# Shaping a nanobody against a DUF488 domain-containing protein

The target is a DUF488 domain-containing protein, or possibly one domain of it, and the binder is a nanobody of 123 residues.

Target sequence: MSDLALYTMGVYGSTEASFFKKLGQNNIDTFCDIRQRRGVRGSKYRYVNSLYLQEKLKTMGIAYHYVKALAPTNEIRSMQHADDFAKGVVKKDRTTLGTAFIHAYQSLILQPFDCEALLADLKAAHAQNVVFFCIEEWPEACHRSLVATELQQKFHLKLKHL

Starting nanobody: QVQLVESGGGLVQAGGSLRLSCAASESISSFYLMGWFRQAPGPEREFVATILDGSGSTYYRNSVKGRFTISRDNAKNTVYLQMNNMKPEDTAVYYCAAFRPGYDDLDELDSYWGQGTQVTVSS

Predicted starting complex, target first:
């Protein structure tokens, strides 16, 4: 079997049309949601609210997986909020993650996570183009980049940030 | 309606101490984070300290670390800021803030703010 390809994707800066078009254009067949909370406030980005998102992906033939074990905890998220507050930024304007968040996420979430089991499950489901999703516009501002880099390096997979 | 009321501000000599209090109109355990922010003369408001519900983990602006301590008393619905070894650059209006998660990730927080209390450090 050929190895699967990894993608990352956010929602900020997109429209509903551009978001789902990008999934189609890259032949995404598997969507891994790694958010702690699967809703967004207001109507602007409502297309990534969990129930709507799952129904839309189903009509596109894209498998949906909620990988809550890869979501940051409240403790880890509070480290990023403190860094954001110190910098005077909000989530939608963040361009990088703080050092404290990165180190805590790597040691507490990624290191104990069974990446081999995840990859085996994806291969058993015949996934070929897998996207890891969280909200932030920039992959460097989101734990999706940490997940994707870990998998890329461990399994020598191709990675594209969408 | 969430209400936050600061008290304990005033005038202090450099090197002195003040303790700020923030009384909440409802249980402080209902908030994800509570904290203190300050605004000196000029346009910039700055983060001072936060405390996480549950674990009680605290975070500080680097310039106040080791001098300021945030704490909470859930029974009194109150968050405190103990300010020791105060410096003229600590002069600001201090605001208590409380945060709840919205529908999404915590970066789109519902925020609640007090009216502020003036702290002035004279040399």
């Amino acid at each position: 079997m050929s190895d699967l390809a990894l993608y990352t994707m956010g929602v900020y800066g997109s429209t509903e049309a551009s978001f789902f078009k990008k999934l189609g254009q890259n032949n995404i067949d598997t969507f891994c949601d790694i958010r702690q909370r699967r809703g967004v406030r207001g109507s602007k980005y409502r297309y990534v609210n969990s129930l709507y998102l799952q129904e839309k992906l189903k009509t596109m033939g894209i498998a949906y997986h909620y990988v809550k074990a890869l979501a940051p905890t409240n403790e880890i998220r509070s480290m990023q909020h403190a860094d954001d507050f110190a910098k005077g930024v909000v989530k939608k304007d963040r361009t990088t993650l703080g050092t404290a968040f990165i180190h805590a996420y790597q040691s507490l979430i990624l290191q104990p996570f069974d990446c081999e089991a995840l990859l085996a499950d994806l291969k058993a489901a015949h996934a070929q183009n897998v996207v890891f999703f969280c909200i932030e516009e920039w992959p460097e501002a989101c734990h999706r980049s940490l997940v994707a880099t870990e998998l890329q390096q461990k399994f020598h997979l191709k990675l594209k940030h969408l | 309606q969430v209400q936050l009321v600061e008290s304990g501000g005033g005038l202090v000599q450099a090197g002195g101490s003040l303790r700020l209090s923030c009384a909440a109109s409802e249980s402080i355990s209902s908030f994800y984070l509570m904290g203190w922010f300050r605004q000196a003369p000029g346009p910039e408001r700055e983060f001072v300290a936060t405390i996480l519900d549950g674990s009680g983990s605290t975070y500080y602006r680097n310039s106040v670390k080791g001098r300021f301590t945030i704490s909470r008393d859930n029974a009194k619905n109150t968050v405190y800021l103990q300010m020791n070894n105060m410096k003229p650059e600590d002069t600001a209006v201090y605001y208590c803030a409380a945060f709840r998660p919205g529908y999404d990730d915590l970066d789109e927080l519902d925020s609640y703010w007090g009216q502020g209390t003036q702290v002035t450090v004279s040399s």

The site combines a helical stretch of the target, from Asn74 to Ala86, with an arginine-rich loop from Gln36 to Arg41. Numbering runs sequentially along each chain and follows no antibody scheme.

Every structure here is predicted, and every outcome comes from comparing computed interfaces, with nothing measured. Each trial mutates the best design so far, called the baseline.

## 1. Position 32 in CDR1

What does Y32E do to the starting design? The binder's Tyr32 lies against the target's Asn74, Ser78 and His81, hydrogen bonding to His81 and the Ser78 backbone.

The variant ranks worse. It has no reliable predicted pose, so its contacts cannot be read, but the ring may be needed to seat CDR1 on the helix.

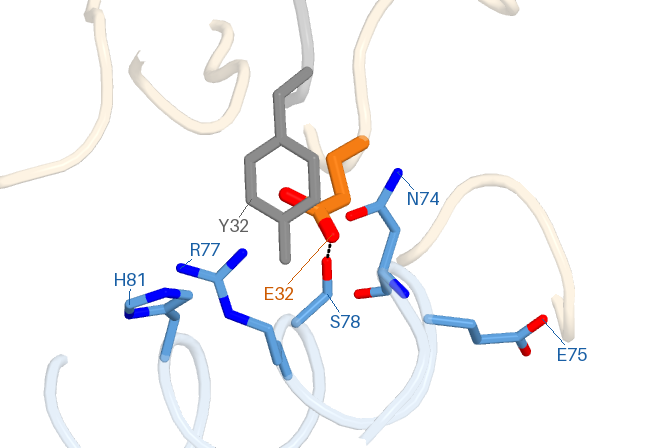
Y32E near the target's Asn74, Ser78 and His81, with the old side chain gray, the new one orange and target residues blue. Dashes in these pictures mark polar contacts in a single prediction; only those that persist from model to model count as bonds in the text.

## 2. Position 101 in CDR3

How does P101E fare? The binder's Pro101 rests against Arg37 in the target's loop.

It scores above the baseline and is carried forward. Glu101 forms a salt bridge with Arg37, and adding charge pairing where proline offered only packing probably explains the gain.

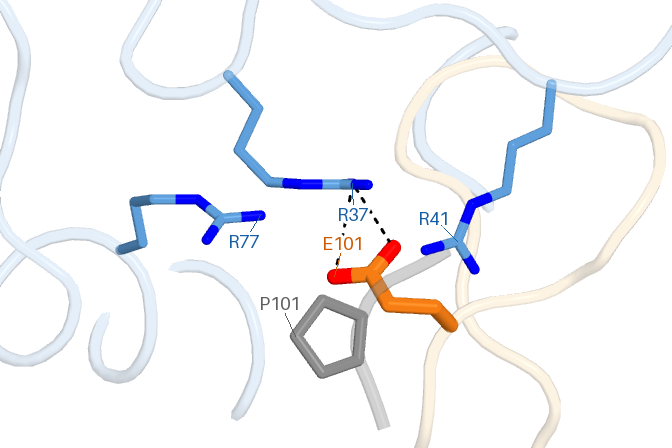
P101E with the target's Arg37, Arg41 and Arg77.

## 3. Positions 104 and 105

What happens when two CDR3 aspartates change in D104Q+D105L? In the current baseline, Asp104 only grazes the target's Arg41 and Gly42, and Asp105 has no consistent partner.

The pair ranks far worse, despite new contacts. Gln104 makes a backbone hydrogen bond with Arg41, while Leu105 meets the target's Tyr12, Val40, Tyr45 and Ile135, and the binder's Leu106 loses Tyr12 and Val40. Removing two negative charges near a basic loop may be the cost, though neither mutation is tested alone.

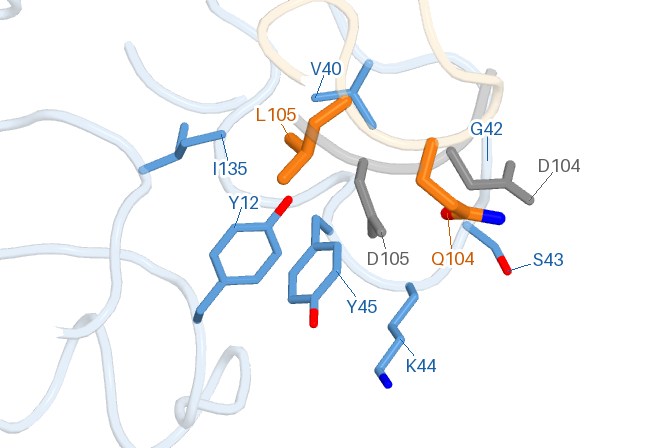
D104Q+D105L near the target's Tyr12, Val40, Tyr45 and Ile135, with the old binder overlaid on the new pose.

## 4. Position 32 alongside Glu101

Does Y32E behave differently with Glu101 present? The binder's Tyr32 still touches the target's Asn74 and His81, with both hydrogen bonds in place.

This variant scores below the baseline. The pose shifts, and Glu32 contacts only Asn74, to which it hydrogen bonds. Glutamate apparently cannot cover the helix as the ring does.

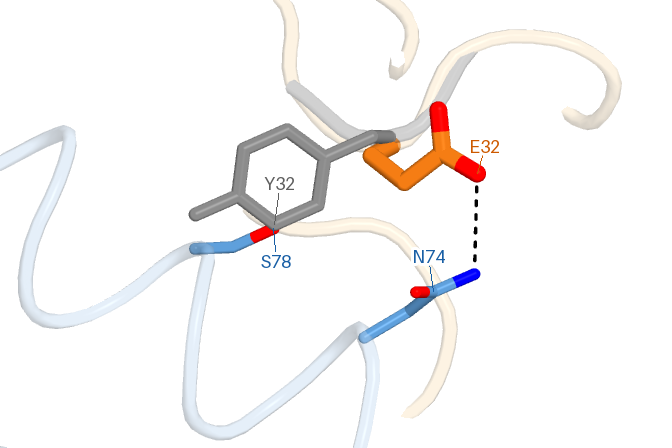
Y32E beside the target's Asn74 and Ser78, with the old binder overlaid on the new pose.

## 5. Position 108 in CDR3

What follows from E108L? The binder's Glu108 hydrogen bonds to the target's Tyr12 and to the backbone of Lys91 and Lys92, and also leans on Lys91.

The design drops far below the baseline. Leu108 finds no lasting contact, probably because a hydrocarbon side chain cannot accept the hydrogen bonds that hold glutamate there.

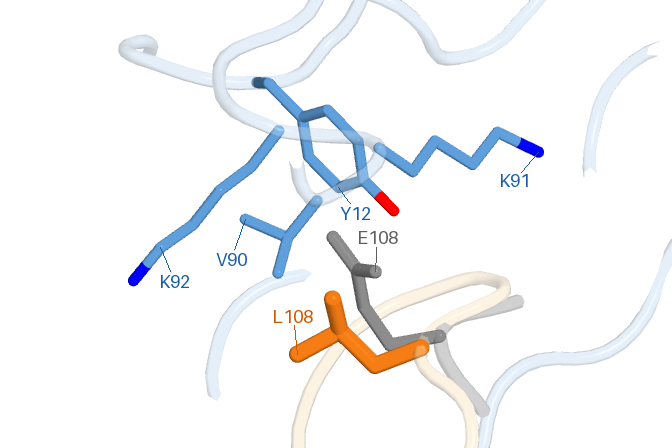
E108L with the target's Tyr12, Lys91 and Lys92.

## 6. Position 52 in CDR2

What is the effect of L52S? The binder's Leu52 sits against Asn74, Glu75 and Ser78 at the start of the target's helix.

Serine ranks far worse, and no trustworthy pose emerges. Leucine's bulk may be needed to fill the space against the helix, even though the residues it touches are polar.

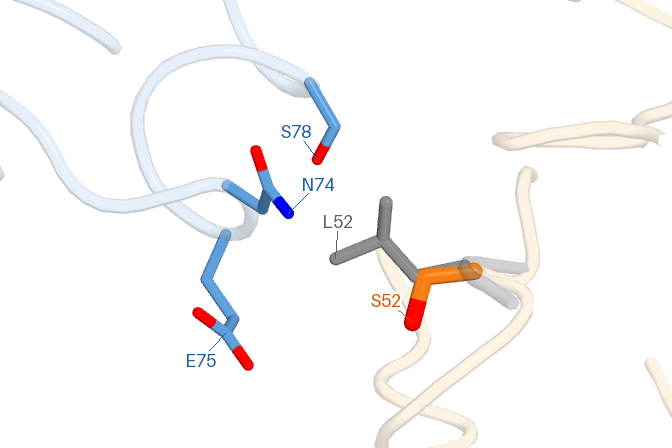
L52S laid onto the earlier design's pose, near the target's Asn74, Glu75 and Ser78.

## 7. Position 59 in CDR2

Where does Y59V leave the design? The binder's Tyr59 touches the target's Met79 and Ala82.

It ranks worse than the baseline. Val59 keeps Met79 but loses Ala82, which suggests that a short, branched side chain has too little reach here.

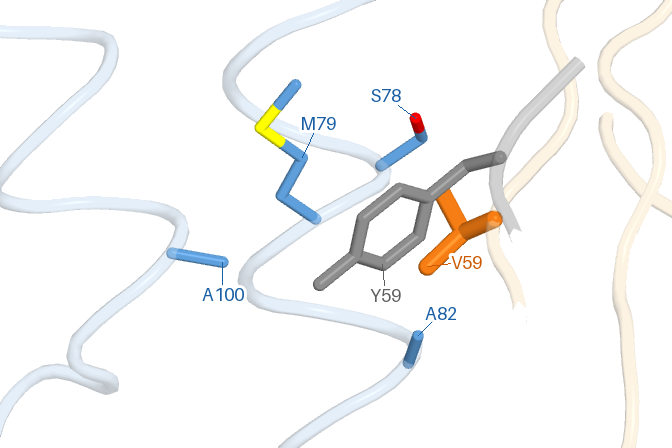
Y59V with the target's Ser78, Met79 and Ala82.

## 8. Positions 32 and 55

How do the mutations Y32R+S55T work together? The binder's Tyr32 spans the target's Asn74, Ser78 and His81, while Ser55 in CDR2 hydrogen bonds to Glu75.

Together they score far below the baseline, and the pose moves. Thr55 keeps the bond to Glu75, whereas Arg32 touches only Asn74. The lost tyrosine contacts are the likelier cause, but the two effects are not separated.

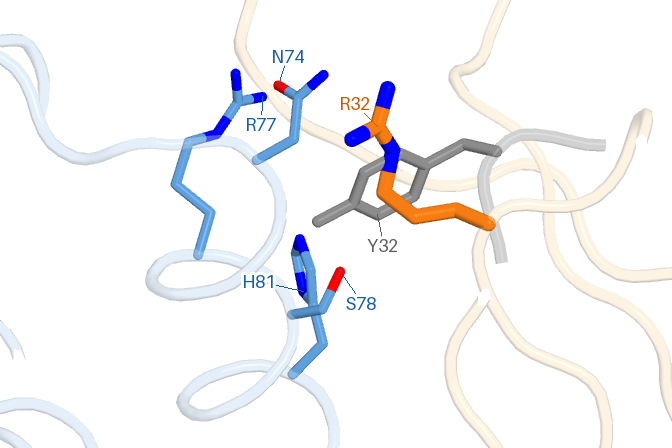
Y32R near the target's Asn74, Ser78 and His81.

## 9. Position 57 in CDR2

What does an extra methyl group do in S57T? The binder's Ser57 touches the target's Glu75 and hydrogen bonds to it.

The ranking is essentially unchanged, and the baseline keeps serine. Thr57 still touches Glu75 without the hydrogen bond, so that bond seems to contribute little.

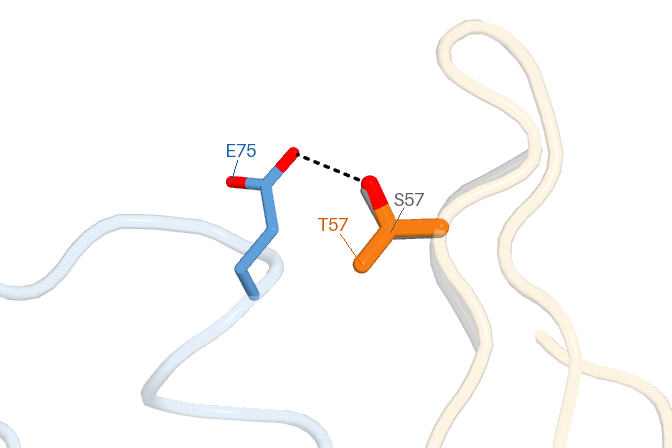
S57T beside the target's Glu75.

## 10. A charge reversal at position 108

How does E108R compare with the baseline? The binder's Glu108 is hydrogen bonded to the target's Tyr12 and the backbone of Lys91 and Lys92.

Arginine ranks far worse. The pose shifts, and Arg108 has no stable partner. Like leucine, it cannot replace glutamate as a hydrogen bond acceptor, and the nearby lysines may also repel it.

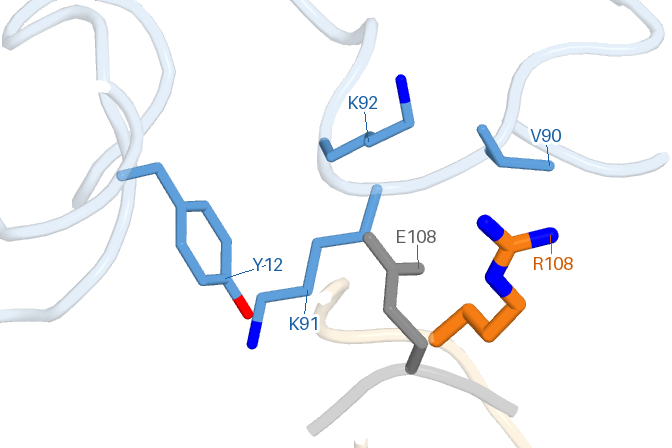
E108R with the target's Tyr12, Lys91 and Lys92.

## 11. Positions 59 and 111

What comes of Y59R+S111I? The binder's Tyr59 lies on the target's Met79 and Ala82, while Ser111 in CDR3 makes no regular contact.

The combination ranks better, and both mutations enter the baseline. Arg59 keeps Met79 and adds a salt bridge with Asp83. Ile111 settles against the target's Phe85, as does the framework's Arg45. Both the charge pair and the hydrophobic cover could help, and this trial cannot divide the credit.

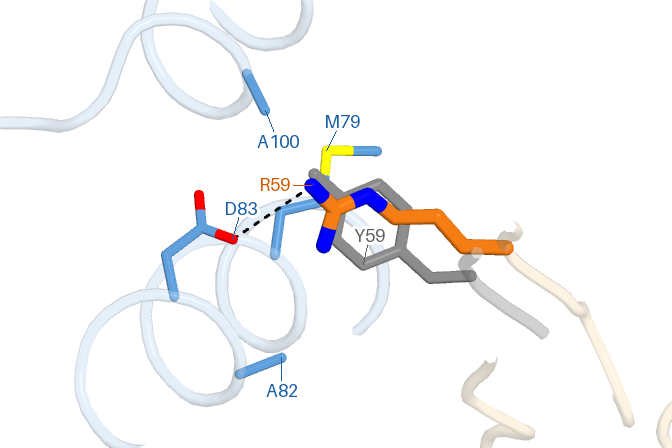
Y59R with the target's Met79, Ala82 and Asp83.

## 12. Position 106 in CDR3

What does shortening a side chain with L106V do? The binder's Leu106 nestles among the target's Tyr12, Val40, Tyr45 and Ile135.

Valine scores above the baseline and is kept. Val106 touches Val40 and Arg41 and makes a backbone hydrogen bond to Arg37, while the binder's Asp105 gains backbone bonding with Arg38. The smaller residue seems to let CDR3 rearrange along the target's loop, outweighing the lost hydrophobic contacts.

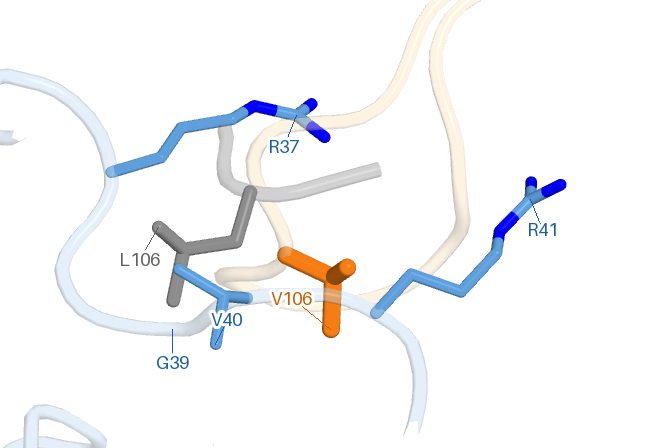
L106V near the target's Arg37, Val40 and Arg41, with the old binder overlaid on the new pose.

## 13. Tyrosine at position 59

What happens if R59Y restores the original residue, with Val106 and Ile111 present? The binder's Arg59 touches the target's Met79 and pairs with Asp83.

The reversal lands far below the baseline. In a shifted pose, Tyr59 hydrogen bonds to Glu75 and Ser78 and touches Met79 and Ala82, yet these contacts do not compensate. Arginine therefore matters in this background, probably through its salt bridge.

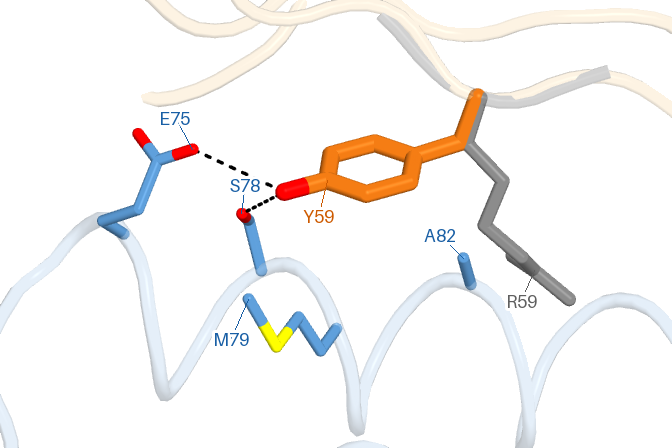
R59Y near the target's Glu75, Ser78, Met79 and Ala82, with the old binder overlaid on the new pose.

## 14. Position 33 in CDR1

How does the same leucine-to-valine swap play out in L33V? The binder's Leu33 touches only the target's Ser78.

It ranks far worse and yields no dependable pose. One contact hardly explains so large a loss, though leucine may also support the shape of the binding loops.

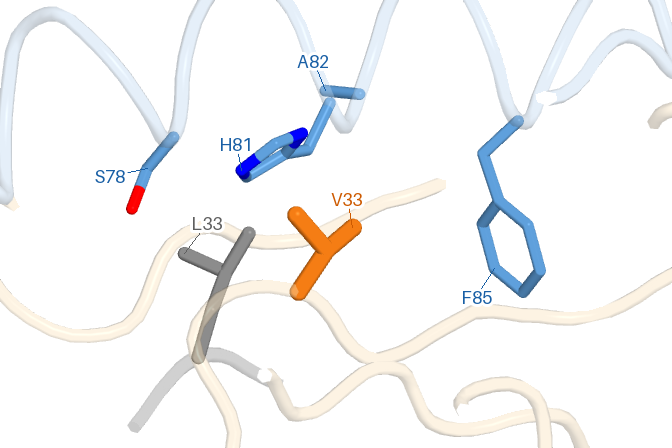
L33V with the target's Ser78, His81, Ala82 and Phe85.

## 15. Positions 32 and 59

What results from Y32E+R59Y? The binder's Tyr32 holds the target's Asn74, Ser78 and His81, and Arg59 holds Met79 and Asp83.

The double mutant scores far below the baseline. The pose shifts, with Glu32 hydrogen bonding to Ser78 and His81 and Tyr59 merely brushing Ala82. Each mutation has ranked worse alone, so both may contribute.

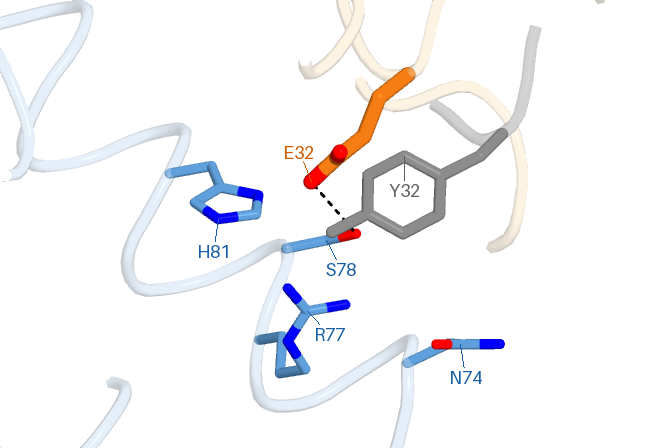
Y32E near the target's Asn74, Ser78 and His81.

## 16. Positions 57 and 99

How does S57I+F99L fare? The binder's Ser57 now scarcely reaches the target's Glu75, while Phe99 in CDR3 lies against His81 and Phe85.

This pair ranks far worse. Ile57 touches Glu75 and Leu99 keeps both partners, but the pose moves and the binder's Arg45 and Ala97 lose Phe85. The aromatic ring may organize the packing around Phe85, although Ile57 could share the blame.

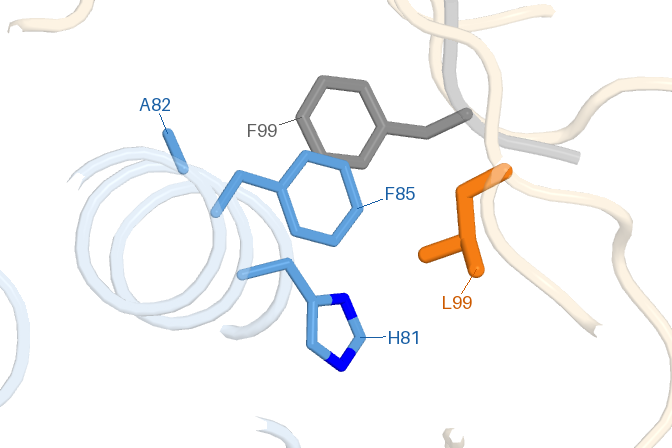
F99L with the target's His81, Ala82 and Phe85.

## 17. Position 32 in the current baseline

What does Y32E do alone in this background? The binder's Tyr32 touches the target's Asn74, Ser78 and His81, hydrogen bonding to the latter two.

It scores far below the baseline and adopts a different pose. Glu32 hydrogen bonds to Ser78 and His81, so polar bonds alone appear insufficient. The ring's shape and packing probably help to fix the nanobody's orientation.

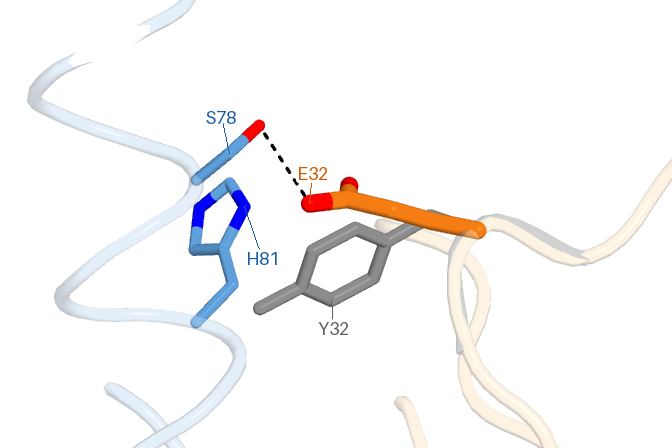
Y32E beside the target's Ser78 and His81, with the old binder overlaid on the new pose.

## What this target wants from a binder

The best design is the one from trial 12, carrying Y59R+P101E+L106V+S111I. It ranks far better than the start and has a confidently predicted interface, though whether it really binds is unknown.

Final nanobody: QVQLVESGGGLVQAGGSLRLSCAASESISSFYLMGWFRQAPGPEREFVATILDGSGSTRYRNSVKGRFTISRDNAKNTVYLQMNNMKPEDTAVYYCAAFREGYDDVDELDIYWGQGTQVTVSS

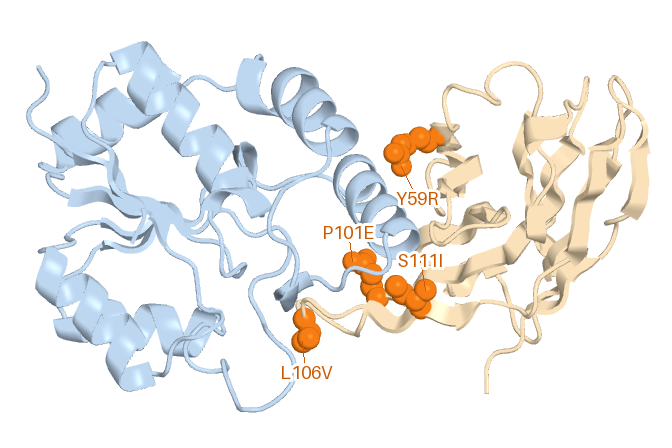
The final complex, with the target pale blue, the binder pale orange and the side chains that differ from the start as orange spheres.

Along the target's helix, the predictions favor substantial side chains on the binder: tyrosine at 32 and leucine at 33 and 52. Position 59 does best with arginine, long enough to touch Met79 and pair with Asp83. The target's Phe85 is surrounded by the binder's Phe37, Arg45, Ala97, Phe99, Ile111 and Trp113, which suggests keeping a largely hydrophobic cover there, although none of these is tested alone.

Facing the target's basic residues, the predictions favor an acidic CDR3. In the final model, the binder's Glu101 pairs with Arg37 and Arg77, Asp107 with Arg77 and Lys91, and Glu108 and Asp110 with Arg41. A compact valine at 106 suits an arrangement in which CDR3 bonds to the backbone of the target's loop.

The predictions argue against glutamate at 32, smaller residues at 33 or 52, valine or a return to tyrosine at 59, and leucine or arginine at 108. They also disfavor removing the charges at 104 and 105 together, even when the replacements add contacts.